The binder covers a patch of an MmcQ/YjbR family DNA-binding protein from Actinomycetota, where a loop bearing histidine, phenylalanine and tyrosine meets hydrophobic strand residues, with arginines and lysines nearby. All structures and binding outcomes here are computed, not measured.

Target sequence: MATMTDLDELALALPHATKERDGEGRPAYKVHGKLFCLHRSRRPDAVDPATGERLDDVLMFRVADLDVKELLLSDDRGIYFTTPHFNGYPAVLVRIPELAHLDRGELHDLVAEAWLTRAQKRVAKAWLAENAEG

The binder is a 118-residue nanobody, starting from this sequence: EVQLVESGGGLVQPGGSLTLSCAASGFLSDDILDAWYRQAPGKKRELVAAIFSGGGTNYMDSVKGRFTISRDNAKNSVYLQMNSLRAEDTAVYYCAREDFDRGGKESWGQGTLVTVSS

The predicted pose of the binder on its target:
């Protein structure tokens, strides 16, 4: 069962990954200064459908393309979502409590795929060669 | 530090047109999402249109075919061309920017009022 600690460890284990925090302590994970995963602040597009309150527990992960986004959004577990703000942008959203429905391997794949969208081609190729099948 | 300033709102008759402008001050990052939101009295703020750094766009269903979002990077400006305006388009329109190169930093304008009335 994955946690924010798992996310932090997995993200920062990737080559050249760095973490920044906003004024509320929310992490943003970057490679070469380019964002691949974000704990998003409260936004008007991301609200609890039952209460209408803006969510404070939304993670954003970049994905390779809109086909991957559609695949993740079709997952029966309902872990991945999007908002109108992000329609057409290659990213998916996950509520922090929903991390518990991922094992560490699934979270690793999600984080690594996000990192791959931003990593320099040479760095990504070297990483894939070293980490394919372990 | 980034400031967004909307302009171009006003009173217009049904079927009329307006162009809203949003001028951003400061540095233009490479990975941003610019959007227009609107809020009518007593209603929640809702997305109207979004434009990404790569030029992709998205529109709410009720404005598709009538509104066009565009961006001029040289002027660091975002536009909303509104045609075939209807009474239900009456709202305060807000420009917003999410800057992913700056950790998802959110910037909002003060809003510009659009009134569609006979």

Numbering is sequential along each chain and follows no antibody scheme. Each candidate is made from the best design so far and compared with it.

Q: Binder Leu33 in CDR1 rests against target His85, and Glu106 in CDR3 forms a salt bridge with target Arg43. Should I prioritize Leu33 to His with Glu106 to Tyr?

A: No, predicted binding falls, so the starting design stays. His33 hydrogen-bonds to His85, and Tyr106 lies against Arg43 and His85. Losing the salt bridge may outweigh these gains, though either mutation could be responsible.

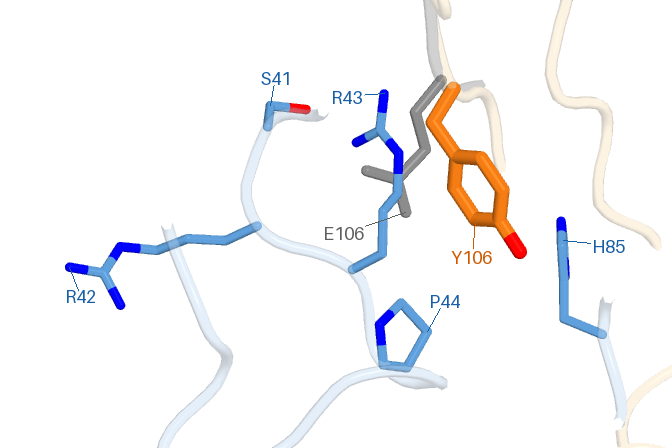
Glu106 to Tyr near target Arg43 and His85, with the old side chain gray, the new one orange and target residues blue. Dashes in these pictures mark polar contacts in a single prediction; the description keeps to bonds found in a majority of the models.

Q: Binder Asp31 in CDR1 pairs with target Arg62 and Arg118 and hydrogen-bonds to Tyr89. Binder Phe100 in CDR3 nestles among target Leu35, Met60, Phe86 and Tyr89. What do Asp31 to Tyr and Phe100 to Met do to affinity?

A: They lower predicted affinity sharply and are dropped. No reliable bound arrangement emerges, plausibly because charge pairing and an aromatic anchor are removed together.

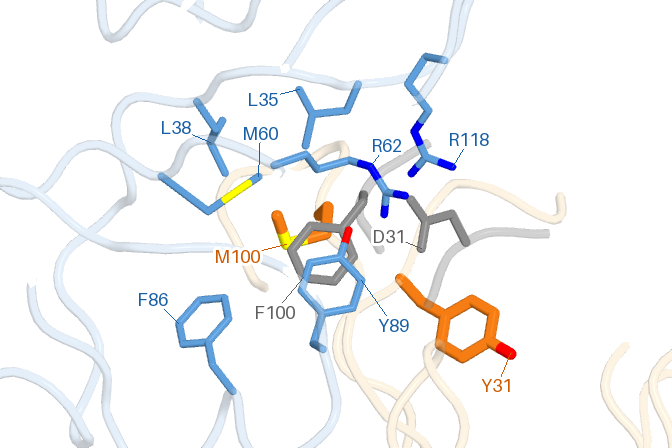
Phe100 to Met and Asp31 to Tyr, with target Met60, Arg62, Tyr89 and Arg118.

Q: Binder Phe52 in CDR2 lies along target Asn87, Gly88 and Tyr89, while Phe100 occupies the hydrophobic patch. True or false: Phe52 to Leu with Phe100 to Arg changes binding very little.

A: False; modelled binding deteriorates greatly, and neither is kept. The binder cannot be placed with confidence. Arginine probably suits a greasy patch bordered by positive charges poorly, but losing the Phe52 ring may also matter.

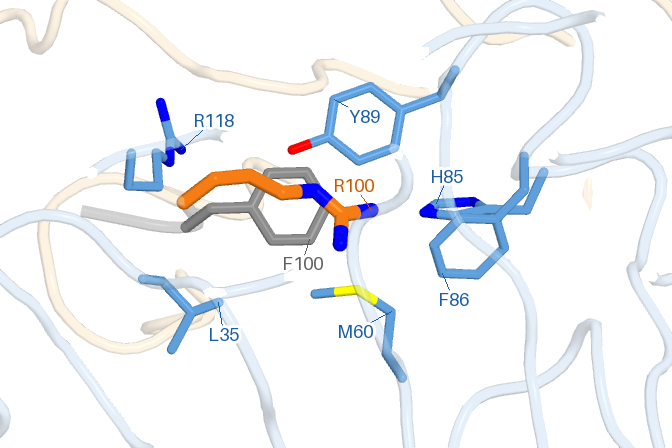
Phe100 to Arg among target Leu35, Met60, Phe86 and Tyr89.

Q: The backbone of binder Asp101 in CDR3 hydrogen-bonds to target Lys30. Should I prioritize Asp101 to Asn?

A: No, expected binding falls, and the starting design remains. The backbone bond survives, so the contacts do not explain the drop. Weaker general attraction to this basic surface is one possibility.

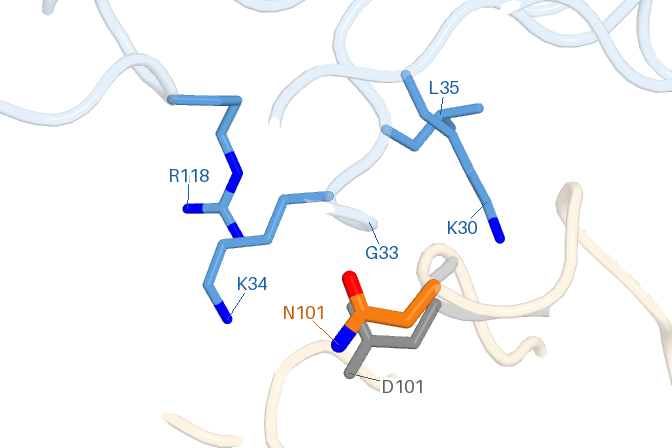
Asp101 to Asn near target Lys30, Leu35 and Arg118.

Q: Binder Leu33 touches target His85 without hydrogen bonding. Tell me what Leu33 to Lys does to affinity.

A: It raises predicted affinity, and Lys33 is carried forward. The lysine hydrogen-bonds to the His85 backbone, which leucine's side chain cannot do, and this likely helps. Elsewhere, binder Asp31 settles against target Tyr89 and binder Asp101 bonds to the target's Leu35 backbone, while framework residues Tyr37 and Leu47 lose contacts.

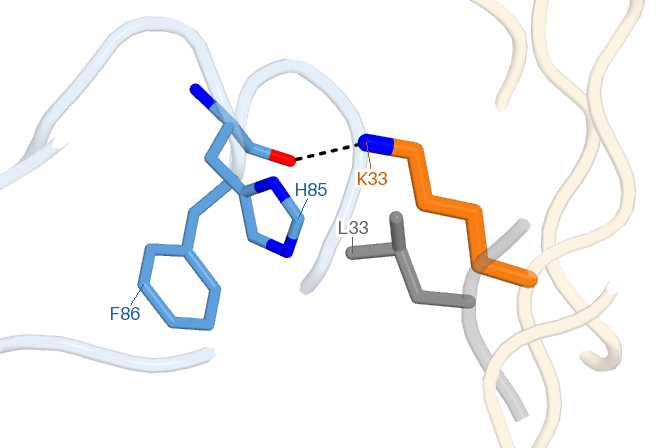
Leu33 to Lys beside target His85 and Phe86.

Q: Binder Glu98 in CDR3 forms a salt bridge with target Arg43 and a hydrogen bond with His85. True or false: Glu98 to Asp changes binding very little.

A: False; computed binding deteriorates, so Glu98 stays. Asp98 keeps both interactions and also presses against His85, leaving no obvious explanation. Perhaps the shorter side chain reaches its partners with poorer geometry.

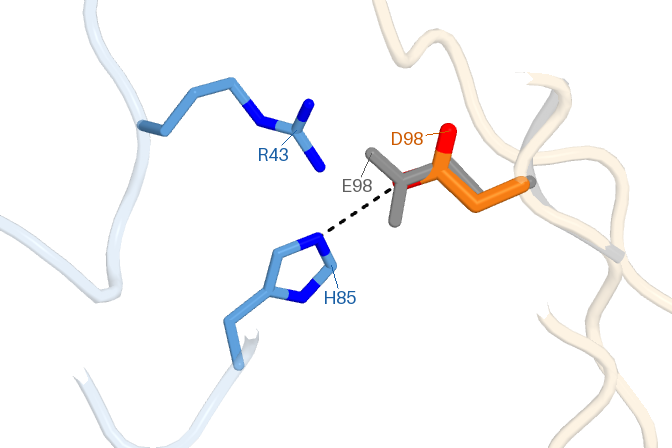
Glu98 to Asp with target Arg43 and His85.

Q: Binder Asn58 in CDR2 touches target Asn87. Binder Asp101 now hydrogen-bonds to target Lys30 and Leu35 and pairs with Arg118. Should I prioritize Asn58 to Asp with Asp101 to Asn?

A: Yes, predicted binding rises, and both are kept. Asp58 still touches Asn87, Asn101 keeps the hydrogen bonds without the salt bridge, and binder Asp30 gains packing against target Lys34. Asn101 alone was unfavorable earlier, so Asp58 may compensate by restoring negative charge. However, Lys33 is also present now, and neither mutation can take sole credit.

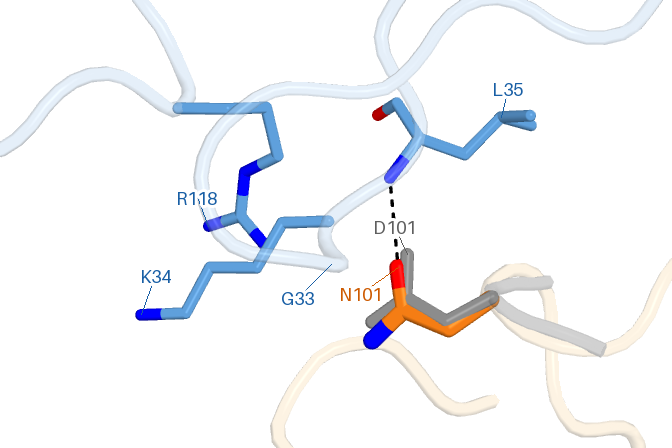
Asp101 to Asn beside target Lys34, Leu35 and Arg118.

Q: Binder Asp31 engages target Arg62 and Tyr89, and Lys33 bonds to the target's His85 backbone. What do Asp31 to Gln and Lys33 to Gln do to affinity?

A: They lower modelled affinity greatly and are discarded. The binder shifts, with Gln31 hydrogen-bonding to target Asp22, His39 and Ser41, and Gln33 to target Lys30. The charged residues probably helped hold the earlier position, and the new bonds appear to be poor substitutes.

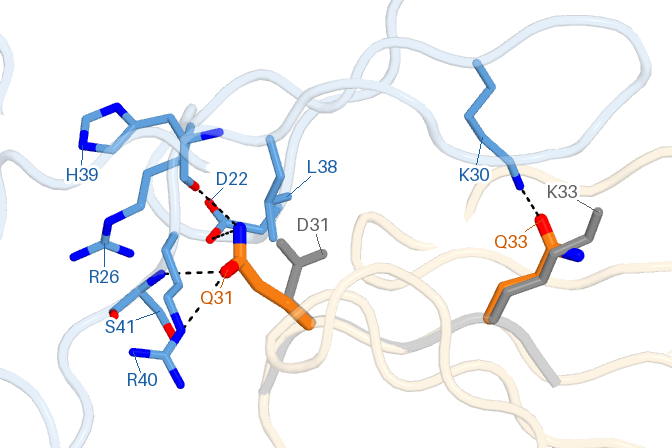
Asp31 to Gln and Lys33 to Gln near target Asp22, Lys30 and Ser41, with the old binder overlaid on the new pose.

Q: In the best design so far, binder Phe100 leans on target Tyr89. True or false: Phe100 to Ser changes binding very little.

A: False; predicted binding deteriorates severely, and Phe100 stays. No dependable pose is found. This lone mutation suggests that a small polar side chain cannot replace the ring on the target's hydrophobic patch.

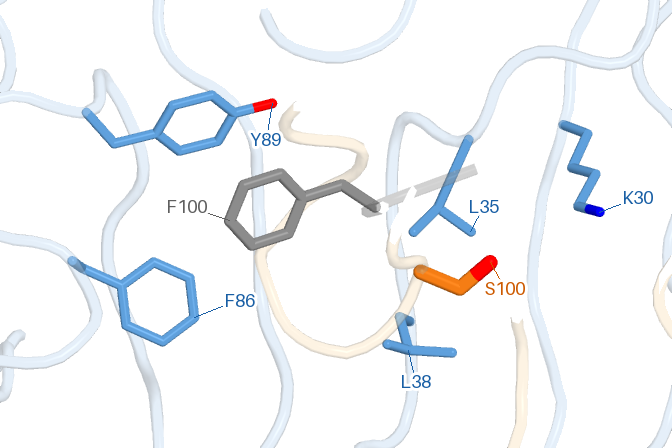
Phe100 to Ser with target Leu35, Leu38, Phe86 and Tyr89.

Q: Binder Phe52 covers target Asn87, Gly88 and Tyr89. Should I prioritize Phe52 to His when choosing which binders to make?

A: No, expected binding falls, so Phe52 is retained. His52 still meets Gly88 and Tyr89 and hydrogen-bonds to the Asn87 backbone. The larger, less polar phenyl ring may cover this loop better and cost less to take out of water.

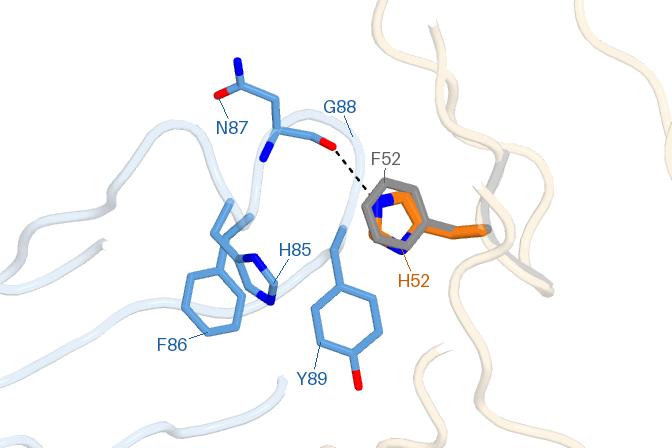
Phe52 to His against target Asn87, Gly88 and Tyr89.

Q: Binder Asn101 hydrogen-bonds to target Lys30 and Leu35, and Glu106 pairs with target Arg43. Tell me what Asn101 to Leu with Glu106 to Asp does to affinity.

A: It lowers computed affinity steeply, and neither is kept. Leu101 contacts target Leu35, Met60 and Tyr89, while Asp106 finds no lasting partner. Binder Asp30 and Asp31 lose salt bridges to target Arg118 and Arg62, respectively. Leucine may compete for the patch that Phe100 uses, and aspartate may be too short to reach Arg43.

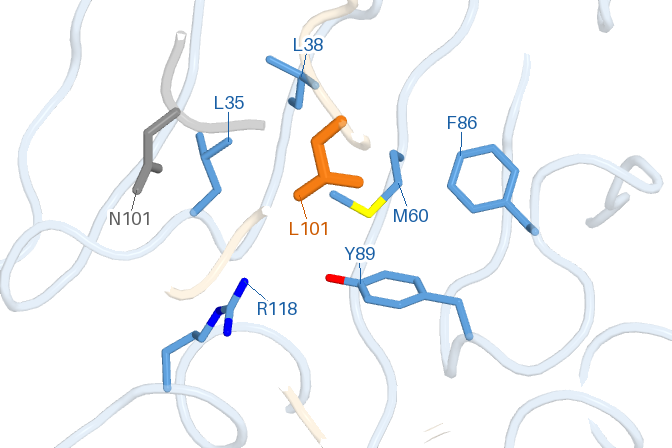
Asn101 to Leu near target Leu35, Met60 and Tyr89, with the old binder overlaid on the new pose.

Q: Binder Lys33 bonds to the backbone of target His85, and Gly56 in CDR2 only grazes target Gly88. True or false: Lys33 to Arg with Gly56 to Ser changes binding very little.

A: False; predicted binding improves, and both are carried forward. Arg33 keeps the backbone bond and adds hydrogen bonding and packing with His85 itself. Ser56 sits against Gly88 and bonds to its backbone. Binder Phe52 trades target Asn87 for Phe86, and Phe100 reaches target Met60. A closer fit along the loop probably helps, though each mutation's share is unknown.

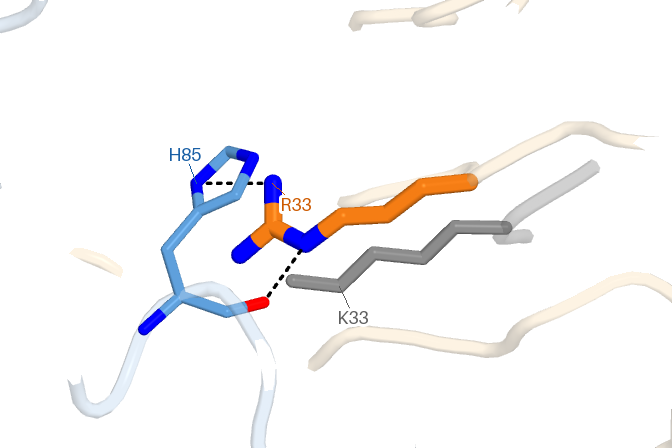
Lys33 to Arg beside target His85.

Q: Binder Arg33 engages both the backbone and ring of target His85. Should I prioritize Arg33 to Tyr?

A: No, modelled binding falls a long way, and Arg33 stays. The binder's placement becomes uncertain. A rigid, neutral ring presumably cannot follow the path that flexible arginine takes to His85.

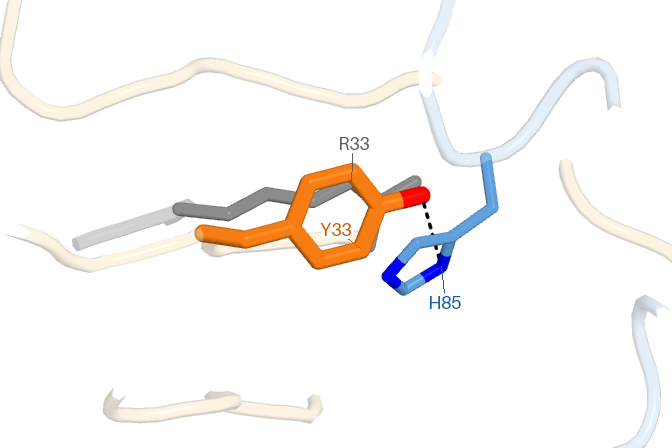
Arg33 to Tyr beside target His85.

Q: Binder Ser56 touches target Gly88 and hydrogen-bonds to its backbone. What does Ser56 to Leu do to affinity?

A: It lowers predicted affinity, so Ser56 remains. Leu56 contacts target Leu66 as well as Gly88 but loses the hydrogen bond. A small hydroxyl group seems more useful here than extra hydrophobic surface.

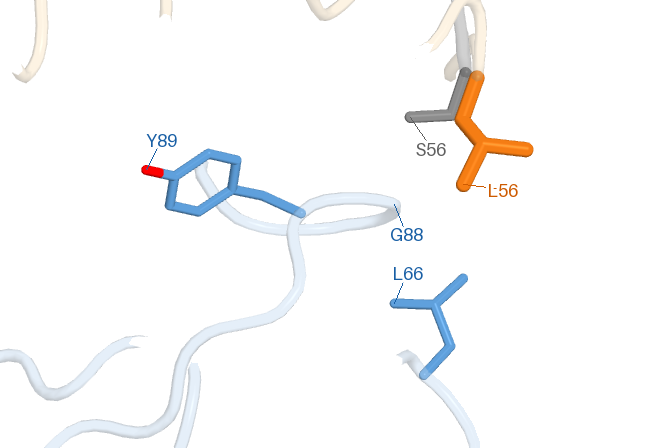
Ser56 to Leu with target Leu66, Gly88 and Tyr89.

Q: Binder Arg33 both packs and hydrogen-bonds with target His85. True or false: Arg33 to Met changes binding very little.

A: False; expected binding deteriorates, and Arg33 is kept. Met33 touches His85 without hydrogen bonds, and binder Phe52 and Phe100 lose contact with target Phe86 and Met60, respectively. A long, flexible chain apparently needs the charged, hydrogen-bonding tip as well.

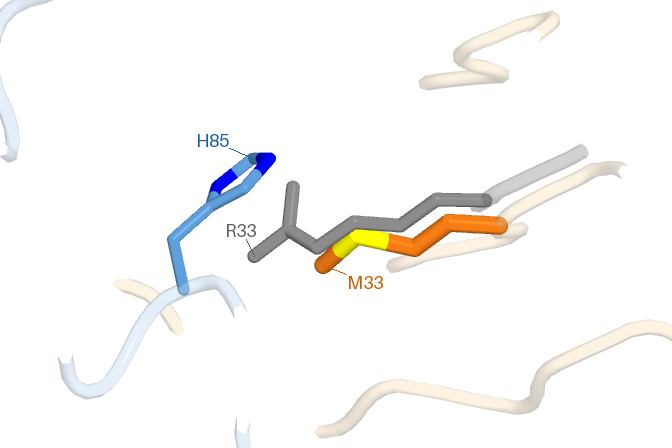
Arg33 to Met beside target His85.

Q: Binder Ile32 in CDR1 has no consistent target contact, while Arg33 holds target His85. Should I prioritize Ile32 to Thr with Arg33 to Gln?

A: No, predicted binding falls sharply, and the candidate is dropped. Thr32 also lacks a steady partner, Gln33 keeps only the bond to the His85 backbone, and binder Phe52 and Phe100 lose some packing. Glutamine may hold the loop less well, or threonine may disturb the shape of CDR1.

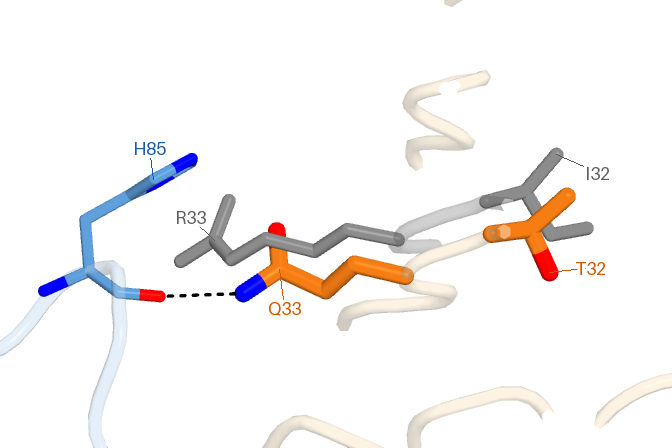
Arg33 to Gln and Ile32 to Thr, with target His85.

Q: Which design comes out best overall?

A: The one carrying Leu33 to Arg, Gly56 to Ser, Asn58 to Asp and Asp101 to Asn. Its predicted binding is far better than the starting design's, and its interface is modelled with confidence.

Final sequence: EVQLVESGGGLVQPGGSLTLSCAASGFLSDDIRDAWYRQAPGKKRELVAAIFSGGSTDYMDSVKGRFTISRDNAKNSVYLQMNSLRAEDTAVYYCAREDFNRGGKESWGQGTLVTVSS

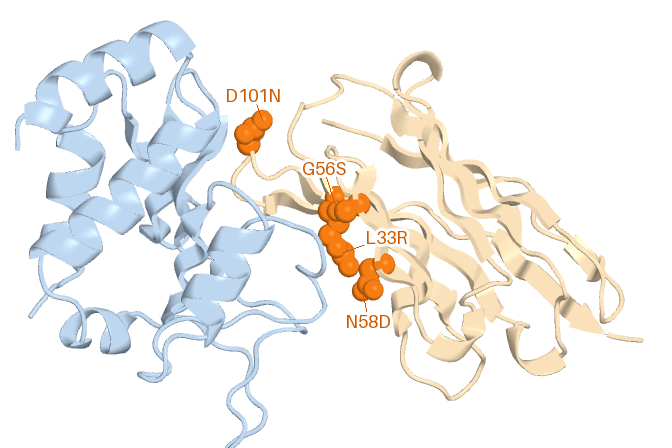
The whole final complex, with the target pale blue, the binder pale orange and side chains that differ from the start as orange spheres.

Q: What does this target want from a binder?

A: The predictions favor aromatic packing surrounded by acidic side chains. Binder Phe100 covers target Met60, Phe86 and Tyr89, and Phe52 lies along the target loop. Around them, binder Asp30 pairs with target Lys34 and Arg118, Asp31 with target Arg62 and Arg118, and Glu98 and Glu106 with target Arg43.

They also favor a long, basic side chain at binder position 33 to hydrogen-bond with target His85, and a small hydroxyl at 56 for the target's Gly88 backbone. Binder Asp58 and Asn101 are supported only as a pair.

The predictions argue against replacing either phenylalanine, shortening Glu98, or putting a neutral residue at 33 or a bulky hydrophobic one at 56. Changing Asp31 or Glu106, or placing leucine at 101, also looks risky, although these were tried only alongside other mutations.